Client: A cysteine surrounded by acidic side chains marks this site on a PIN domain-containing protein from Actinoplanes.

The target sequence is: MTQPRDVCLVFDTTAVTSWVRGSLAVGETLAEIDDEGGAVLIPLWCLVQAGDQTGMVDRERLDLLLKHPATFLIVDDGEDWDSLVALQQMTGAHDRASAALMALHMDVDVMTSKPHWYASVKNGQKTLLIED

The starting antibody Fv is: VH: EVQLVESGGDLVKPGGSLKLSCAASRFDFSSYDMSWVRQTPDKRLEWVATIYKSGFRKYYPDSVKGRFTISRDNAKNTLYLQMSSLRSEDTAMYYCARSVGRVMDYWGQGTSVTVSS VL: DVVMTQTPLSLPVSLGDQASISCRSSQSLLRKDGTNALHWYLQKPGQSPKVLMYKASNRASGVSDRFSGSGSGTDFTLKISRVEAEDLGVYFCSQHINLRPTFGAGTKLELK

Predicted structure:
Amino acid sequence: MTQPRDVCLVFDTTAVTSWVRGSLAVGETLAEIDDEGGAVLIPLWCLVQAGDQTGMVDRERLDLLLKHPATFLIVDDGEDWDSLVALQQMTGAHDRASAALMALHMDVDVMTSKPHWYASVKNGQKTLLIED
Amino acid sequence: EVQLVESGGDLVKPGGSLKLSCAASRFDFSSYDMSWVRQTPDKRLEWVATIYKSGFRKYYPDSVKGRFTISRDNAKNTLYLQMSSLRSEDTAMYYCARSVGRVMDYWGQGTSVTVSS
Amino acid sequence: DVVMTQTPLSLPVSLGDQASISCRSSQSLLRKDGTNALHWYLQKPGQSPKVLMYKASNRASGVSDRFSGSGSGTDFTLKISRVEAEDLGVYFCSQHINLRPTFGAGTKLELK
Repeated sequence: MTQPRDVCLVFDTTAVTSWVRGSLAVGETLAEIDDEGGAVLIPLWCLVQAGDQTGMVDRERLDLLLKHPATFLIVDDGEDWDSLVALQQMTGAHDRASAALMALHMDVDVMTSKPHWYASVKNGQKTLLIED
Repeated sequence: EVQLVESGGDLVKPGGSLKLSCAASRFDFSSYDMSWVRQTPDKRLEWVATIYKSGFRKYYPDSVKGRFTISRDNAKNTLYLQMSSLRSEDTAMYYCARSVGRVMDYWGQGTSVTVSS
Repeated sequence: DVVMTQTPLSLPVSLGDQASISCRSSQSLLRKDGTNALHWYLQKPGQSPKVLMYKASNRASGVSDRFSGSGSGTDFTLKISRVEAEDLGVYFCSQHINLRPTFGAGTKLELK
């Protein structure tokens, strides 16, 4: 009986675009989380921004990510609008705010190639750097 | 008979740097997650860092994040901890540990780090 | 961070006694798969820690059946049915429910 998984990580826009480009760091991290029965959250706005930035050229790579058993696509709750406003002011964009909010709610990190985007979130202590 | 041997502990001044090593043998090092855990003079255990088997996934507590870097060289079967901006509260015995399913099933003998002026 | 509270901090015993050590967490350690991310380690005098119990109730390889673990969620107990000299040392509980493991302060099992 398969059940919802414990959340281990949030992918931001850069983690999604890195996945599309075949990043070993993102791919191996997802596999490791899957092996331990964990979950990765993908904010809808990070997926949308990644699709926009890649021009949907690699739609099949995005589809593979979303079908992965360890990934969960998450839509923000409208009741969190005031927290999202604050986080957008801190991070500079609404996709980053969504990722930061999810990381704070779940007490996990944001996987990102741009940790400076989150420097004002918990003194920059909520990021996992993509190192490839 | 898993074997883990730490080295590199020393007496250093506050603000200094130190790199610890852990030599692993008698198991397939590249297949296991590895951690550093320290035991302070009051005998409390404090987790310091974890690196997953691929080397890309690393975690630290807030107390050391930004000052310490965990790394591994799977070809050399060696785990490292680069410490910088050392403080007196970093004084401890540092153990490396192997993990299976988030259980630290084997620990080394430890290497002693003292941070004092 | 998940706070782990052990009681007692010191447990004087005679050989052959039954011993019981409590560990409480500030958050539930129950994972979605139904297992508890609670582990026990024993540090004998002059030695490094060694895994004793994992996932609350499973004995590590080579551990005597005199040891048993119980509990779920936030309350856990380690019991020793008959204390032997080789059981003396400091017992630590640890959680790994999240990505930041923490340890209890330890319970020193020592002779009266």

Consultant: The structures here are modelled, so every effect on binding is a prediction, not a measurement. H: and L: mark the antibody's heavy and light chains, target residues have no prefix, and numbering is sequential along each chain.

Client: What does H:Y52P+H:Y59H do in CDR-H2?

Consultant: Predicted binding is greatly reduced. Both tyrosines start at the edge of contact, H:Y52 near E32 and E36, and H:Y59 near C8, L9, D109 and L128. Proline may distort the loop, but the mutant has no reliable pose to confirm that.

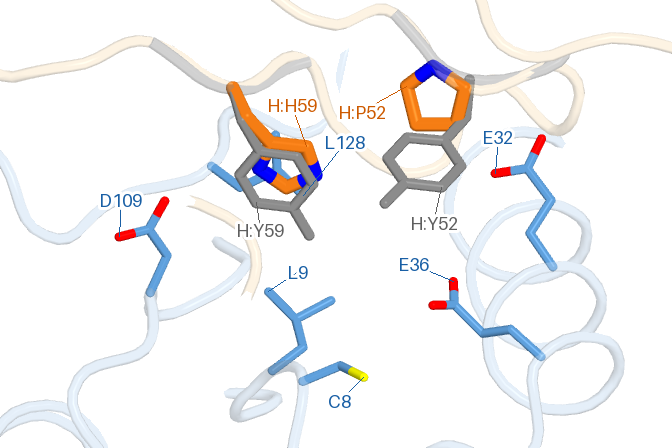
H:Y52P+H:Y59H overlaid on the earlier pose near C8, E32, E36 and L128, with old side chains gray, new ones orange and target residues blue. Only one of the repeated predictions is pictured each time, with dashes for its possible hydrogen bonds; only those that persist from model to model count as bonds in the text.

Client: And H:R57N+H:R102N?

Consultant: It scores far below the start and cannot be placed with confidence. Both arginines form salt bridges with E36, and H:R57 also lies against T29 and I33. Short, neutral asparagines probably replace neither the charge nor the packing.

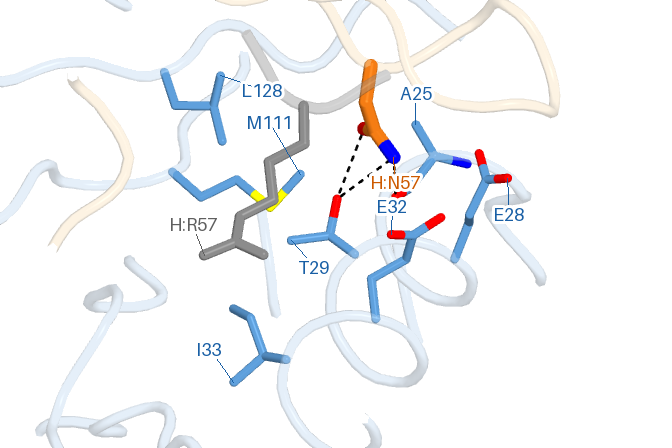
H:R57N with T29, E32 and I33.

Client: What about keeping rings, with H:Y52H+H:Y59F?

Consultant: This is a much poorer predicted binder, with no dependable pose. The tyrosines' faint contacts do not explain so large a loss.

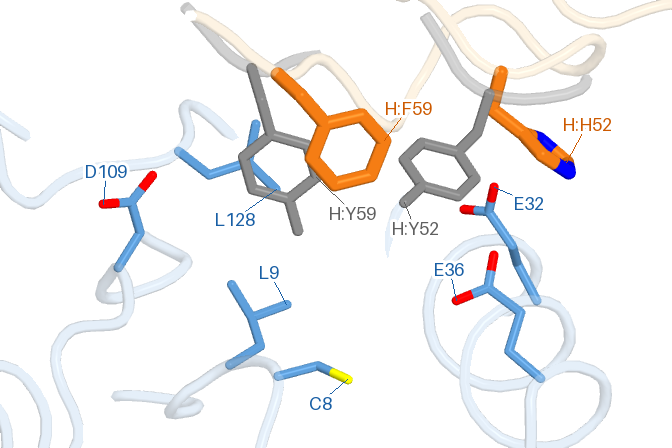
H:Y52H+H:Y59F with C8, E32, E36 and L128.

Client: How does H:Y52F+H:S54H+H:R57D fare?

Consultant: It is computed to be strongly unfavorable, and its placement is uncertain. H:S54 sits against E28 and hydrogen-bonds to E32 through both backbone and side chain. Histidine may crowd that spot, while aspartate brings negative charge toward an acidic helix.

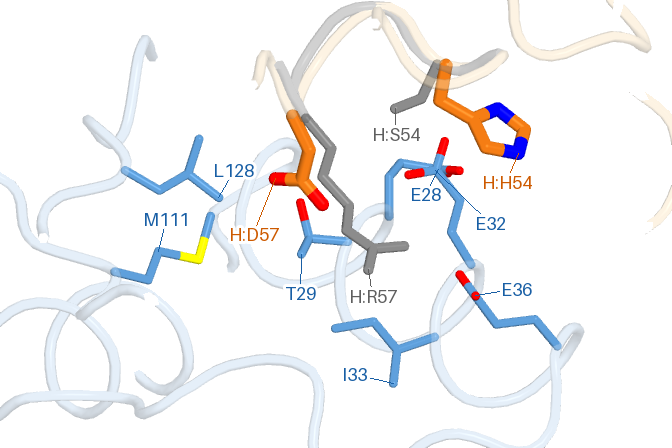
H:S54H+H:R57D overlaid on the earlier pose near E28, E32 and E36.

Client: And H:R57A+L:K32R?

Consultant: Predicted binding is reduced. Alanine touches A25 instead of T29, I33 and E36, the pose shifts, and H:S54 loses its hold on E28 and E32. In CDR-L1, L:R32 keeps the backbone hydrogen bond to D6 and the contact with R5, but stops packing against P4 and D6.

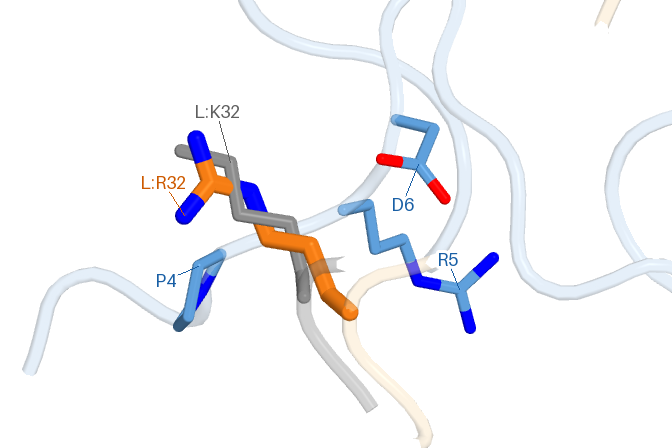
L:K32R with P4, R5 and D6.

Client: What happens with H:Y52K+L:R100K?

Consultant: Predicted binding is essentially unchanged, so the start remains the best design so far. H:K52 meets E32 and pairs with E36, but H:R102 loses its own E36 bridge. In CDR-L3, lysine only grazes D107, where arginine makes a salt bridge and a hydrogen bond. Gains and losses may cancel.

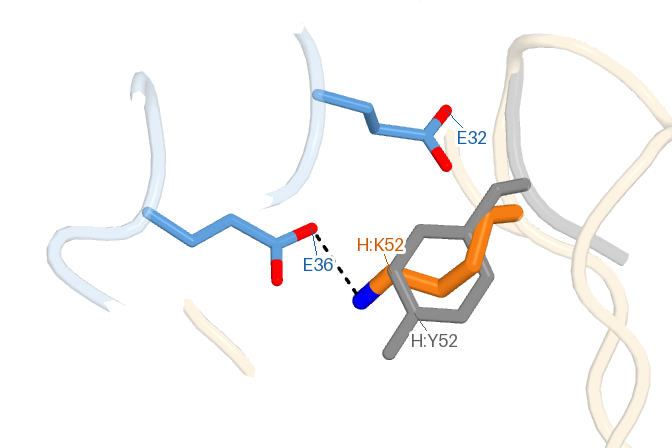
H:Y52K with E32 and E36.

Client: How about H:Y52I+H:R57Q+H:R102K?

Consultant: It scores far below the start, without a trustworthy pose. Both arginines that pair with E36 are replaced, along with a nearby tyrosine. Keeping a positive charge in CDR-H3 is not enough in this combination.

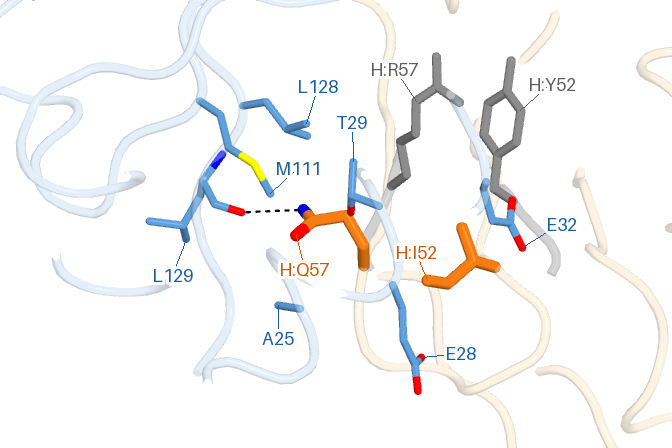
H:Y52I+H:R57Q with E28, T29 and E32.

Client: And H:S54D+H:R102G+L:R100N?

Consultant: Predicted binding is sharply reduced, and no clear pose emerges. Aspartate would sit beside E28 and E32, inviting repulsion, while the other mutations remove salt bridges to E36 and D107. Any of these could contribute.

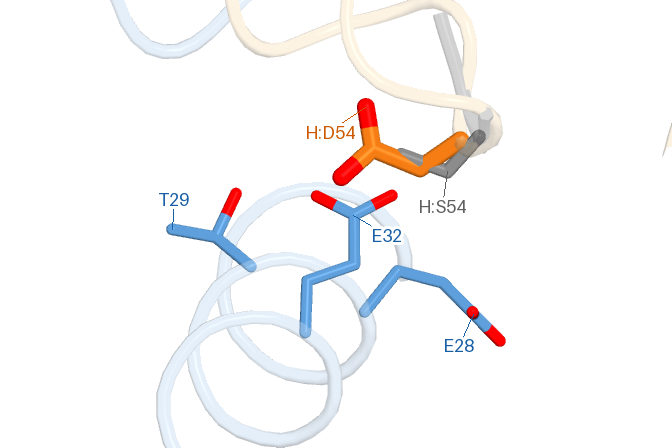
H:S54D overlaid on the earlier pose near E28, T29 and E32.

Client: What does H:Y52D+H:F56P+H:Y59E give?

Consultant: A far poorer predicted binder, with unresolved placement. It removes the H:F56 ring that covers L24, A25 and E28. It also adds carboxylates near E32, E36 and D109, which probably repel them.

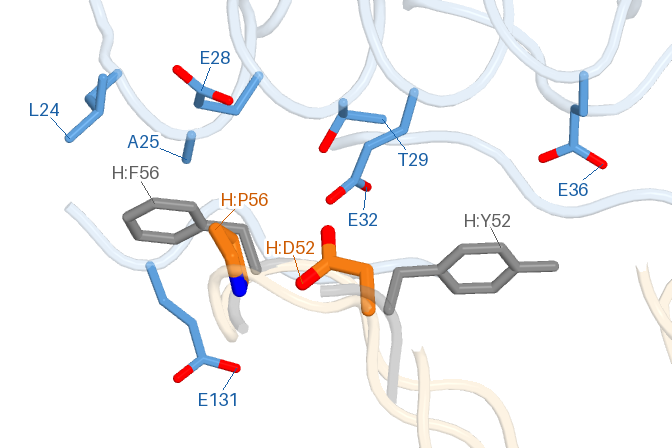
H:Y52D+H:F56P overlaid on the earlier pose near L24, A25, E28 and E32.

Client: And H:R57N+L:K32W+L:R100H?

Consultant: That is computed to be highly unfavorable. Three positive side chains go, from beside E36, D6 and D107 respectively. Weaker attraction or tryptophan's bulk could be responsible, but the model is too uncertain to show new contacts.

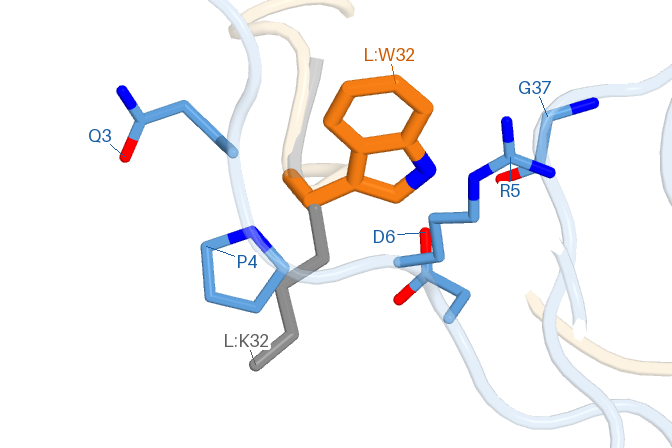
L:K32W overlaid on the earlier pose near P4, R5 and D6.

Client: What about H:Y52F+H:S54T?

Consultant: It scores below the start. Phenylalanine stays as peripheral as tyrosine, and threonine keeps the E32 hydrogen bonds but leans on E32 rather than E28. Farther off, L:K32 loses its hydrogen bond to D6 and L:L99 leaves C8, so small changes here may affect how the light chain sits.

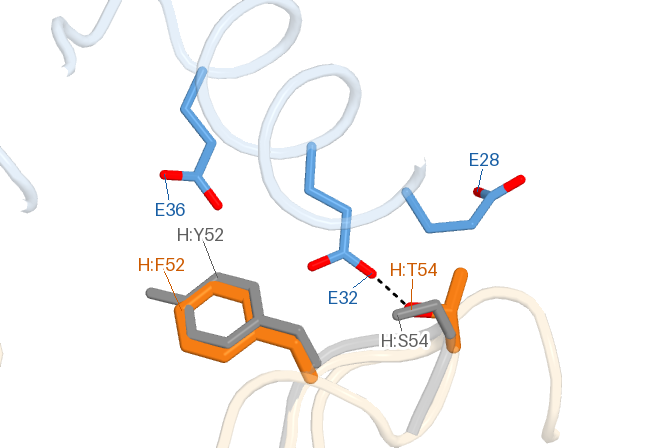
H:Y52F+H:S54T with E28, E32 and E36.

Client: How does H:Y52R+L:R31T compare?

Consultant: Predicted binding is greatly reduced. H:R52 gains packing with E32 and a salt bridge to E36, but L:T31 gives up the D6 bridge and finds no lasting contact. The contacts of H:S54 with E28 and H:D62 with Q125 also go. The new bridge apparently cannot offset these losses.

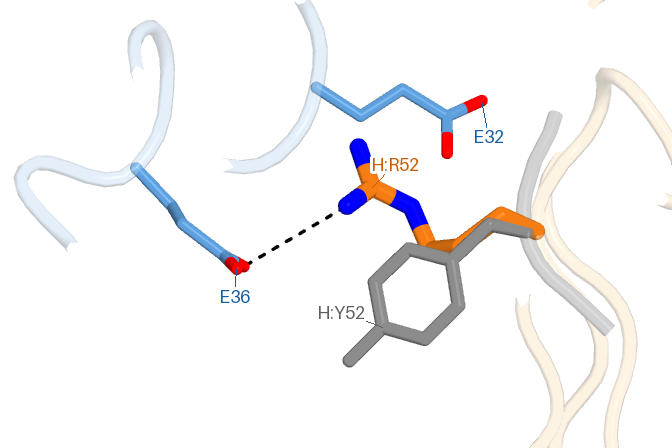
H:Y52R with E32 and E36.

Client: And L:R31L+L:L99F?

Consultant: This is a better predicted binder, and both mutations are carried forward. L:L31 rests against D6 in place of the salt bridge, so that charge pair seems dispensable. L:F99 keeps the C8 contact with a larger nonpolar surface, which plausibly suits cysteine.

Elsewhere, H:Y59 settles against L128, L:N98 hydrogen-bonds to D107, and L:R100 takes over the D109 bridge from H:K65, while H:R102 loses its bridge to E36. Neither mutation can be credited alone.

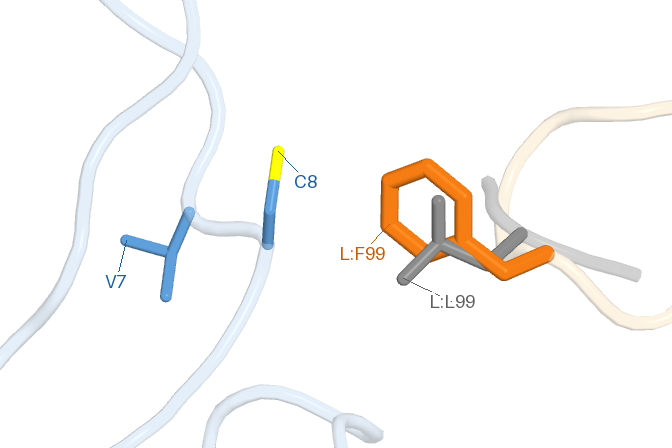
L:L99F with V7 and C8.

Client: From there, what does H:D33N+H:Y59D+L:F99R do?

Consultant: It scores far below the best design so far and adopts a different pose. H:N33 removes a negative charge near E36, but H:D59 loses L128, and L:R99 leaves C8 for D6 and the backbone of E36. Putting charges at two nonpolar contacts probably outweighs any relief from repulsion.

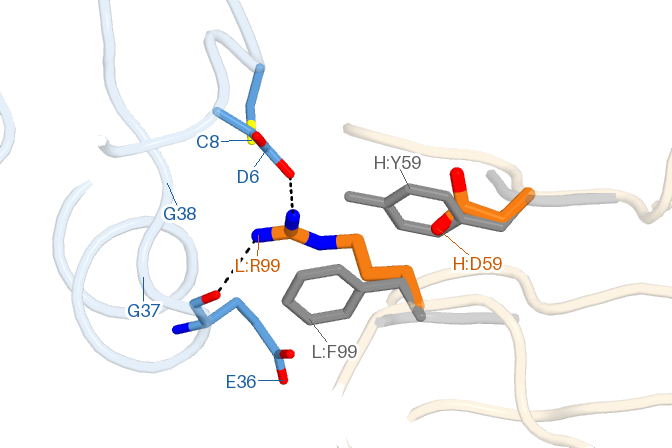
H:Y59D+L:F99R near D6, C8 and E36, with the old binder overlaid on the new pose.

Client: And H:F56S+L:K32F?

Consultant: The pair is computed to be very unfavorable, leaving no credible pose. Serine is probably too small to cover L24, A25 and E28, and phenylalanine removes the positive charge from a residue lying against P4 and D6.

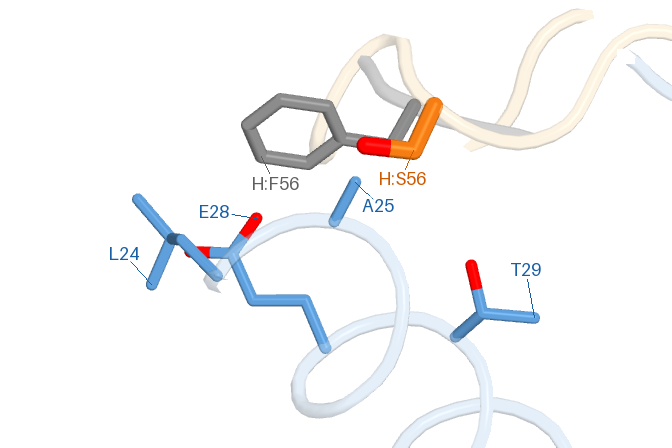
H:F56S with L24, A25 and E28.

Client: What about H:R57F+L:F99L+L:R100K?

Consultant: Predicted binding is improved, and this becomes the best design so far. H:F57 gives up the E36 bridge, keeps T29 and I33, and also reaches C8, L9 and L128. That largely nonpolar patch plausibly suits an aromatic ring better than arginine or the small and polar replacements seen earlier.

The restored L:L99 still touches C8. L:K100 pairs with D107, whereas arginine pairs with D109 and lies close to the like-charged K126. As the pose shifts, H:Y52 closes onto E32 and I33, H:K65 regains D109, and H:Y59 leaves L128. The gain belongs to the three mutations together.

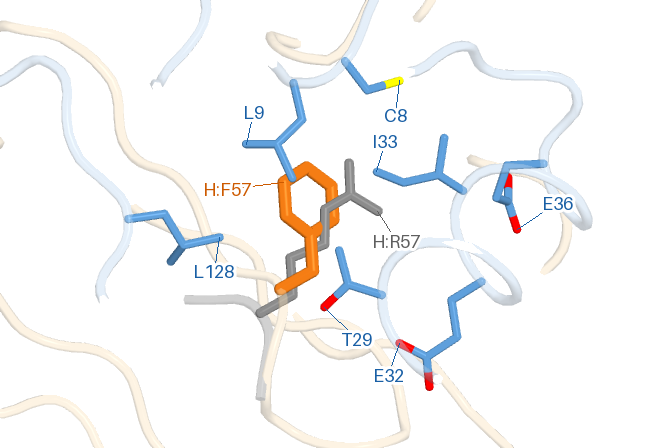
H:R57F with C8, L9, T29, I33 and L128.

Client: And H:F56L+L:K32R?

Consultant: It is a much poorer predicted binder, with no convincing placement. Leucine is nonpolar but may not match the ring's fit over L24, A25 and E28. Arginine replaces a lysine that touches P4, and could share the blame.

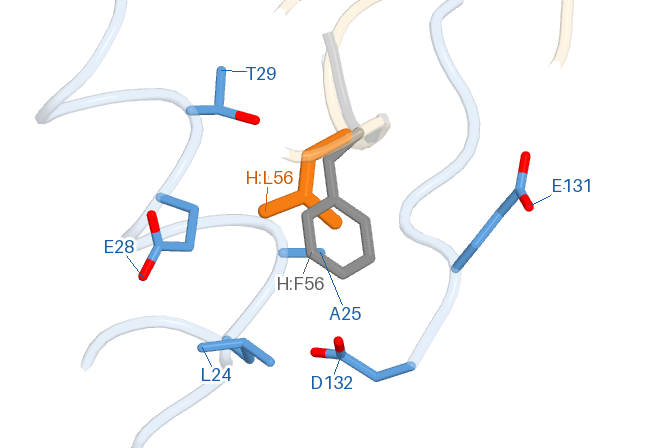
H:F56L overlaid on the earlier pose near L24, A25 and E28.

Client: Which design is best overall?

Consultant: The one carrying H:R57F+L:R31L+L:R100K. It scores far above the start in predicted binding, and its interface is modelled with confidence.

Its sequence is: VH: EVQLVESGGDLVKPGGSLKLSCAASRFDFSSYDMSWVRQTPDKRLEWVATIYKSGFFKYYPDSVKGRFTISRDNAKNTLYLQMSSLRSEDTAMYYCARSVGRVMDYWGQGTSVTVSS VL: DVVMTQTPLSLPVSLGDQASISCRSSQSLLLKDGTNALHWYLQKPGQSPKVLMYKASNRASGVSDRFSGSGSGTDFTLKISRVEAEDLGVYFCSQHINLKPTFGAGTKLELK

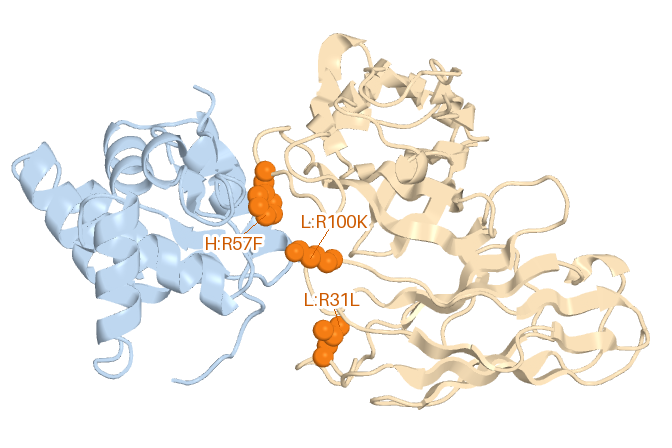
The final complex, with the target pale blue, the binder pale orange and H:R57F, L:R31L and L:R100K as orange spheres.

Client: So what does this target want from a binder?

Consultant: The predictions favor nonpolar packing bordered by positive charge. CDR-H2 carries much of the interface: H:F56 covers L24 and A25, H:F57 lies among C8, L9, I33 and L128, H:Y52 rests along the helix, and the small H:S54 hydrogen-bonds to E32. The light chain supplies leucine or phenylalanine at L:99 for C8, and accommodates leucine at L:31. Around these, H:K58 pairs with E131, H:K65 with D109, H:R102 with D6 and E36, and L:K100 with D107.

The predictions disfavor acidic residues or proline in CDR-H2, larger side chains at H:54, losing the ring at H:56, small or neutral polar residues at H:57, and arginine at L:99. Every mutant combines mutations, so each single-position preference remains an inference.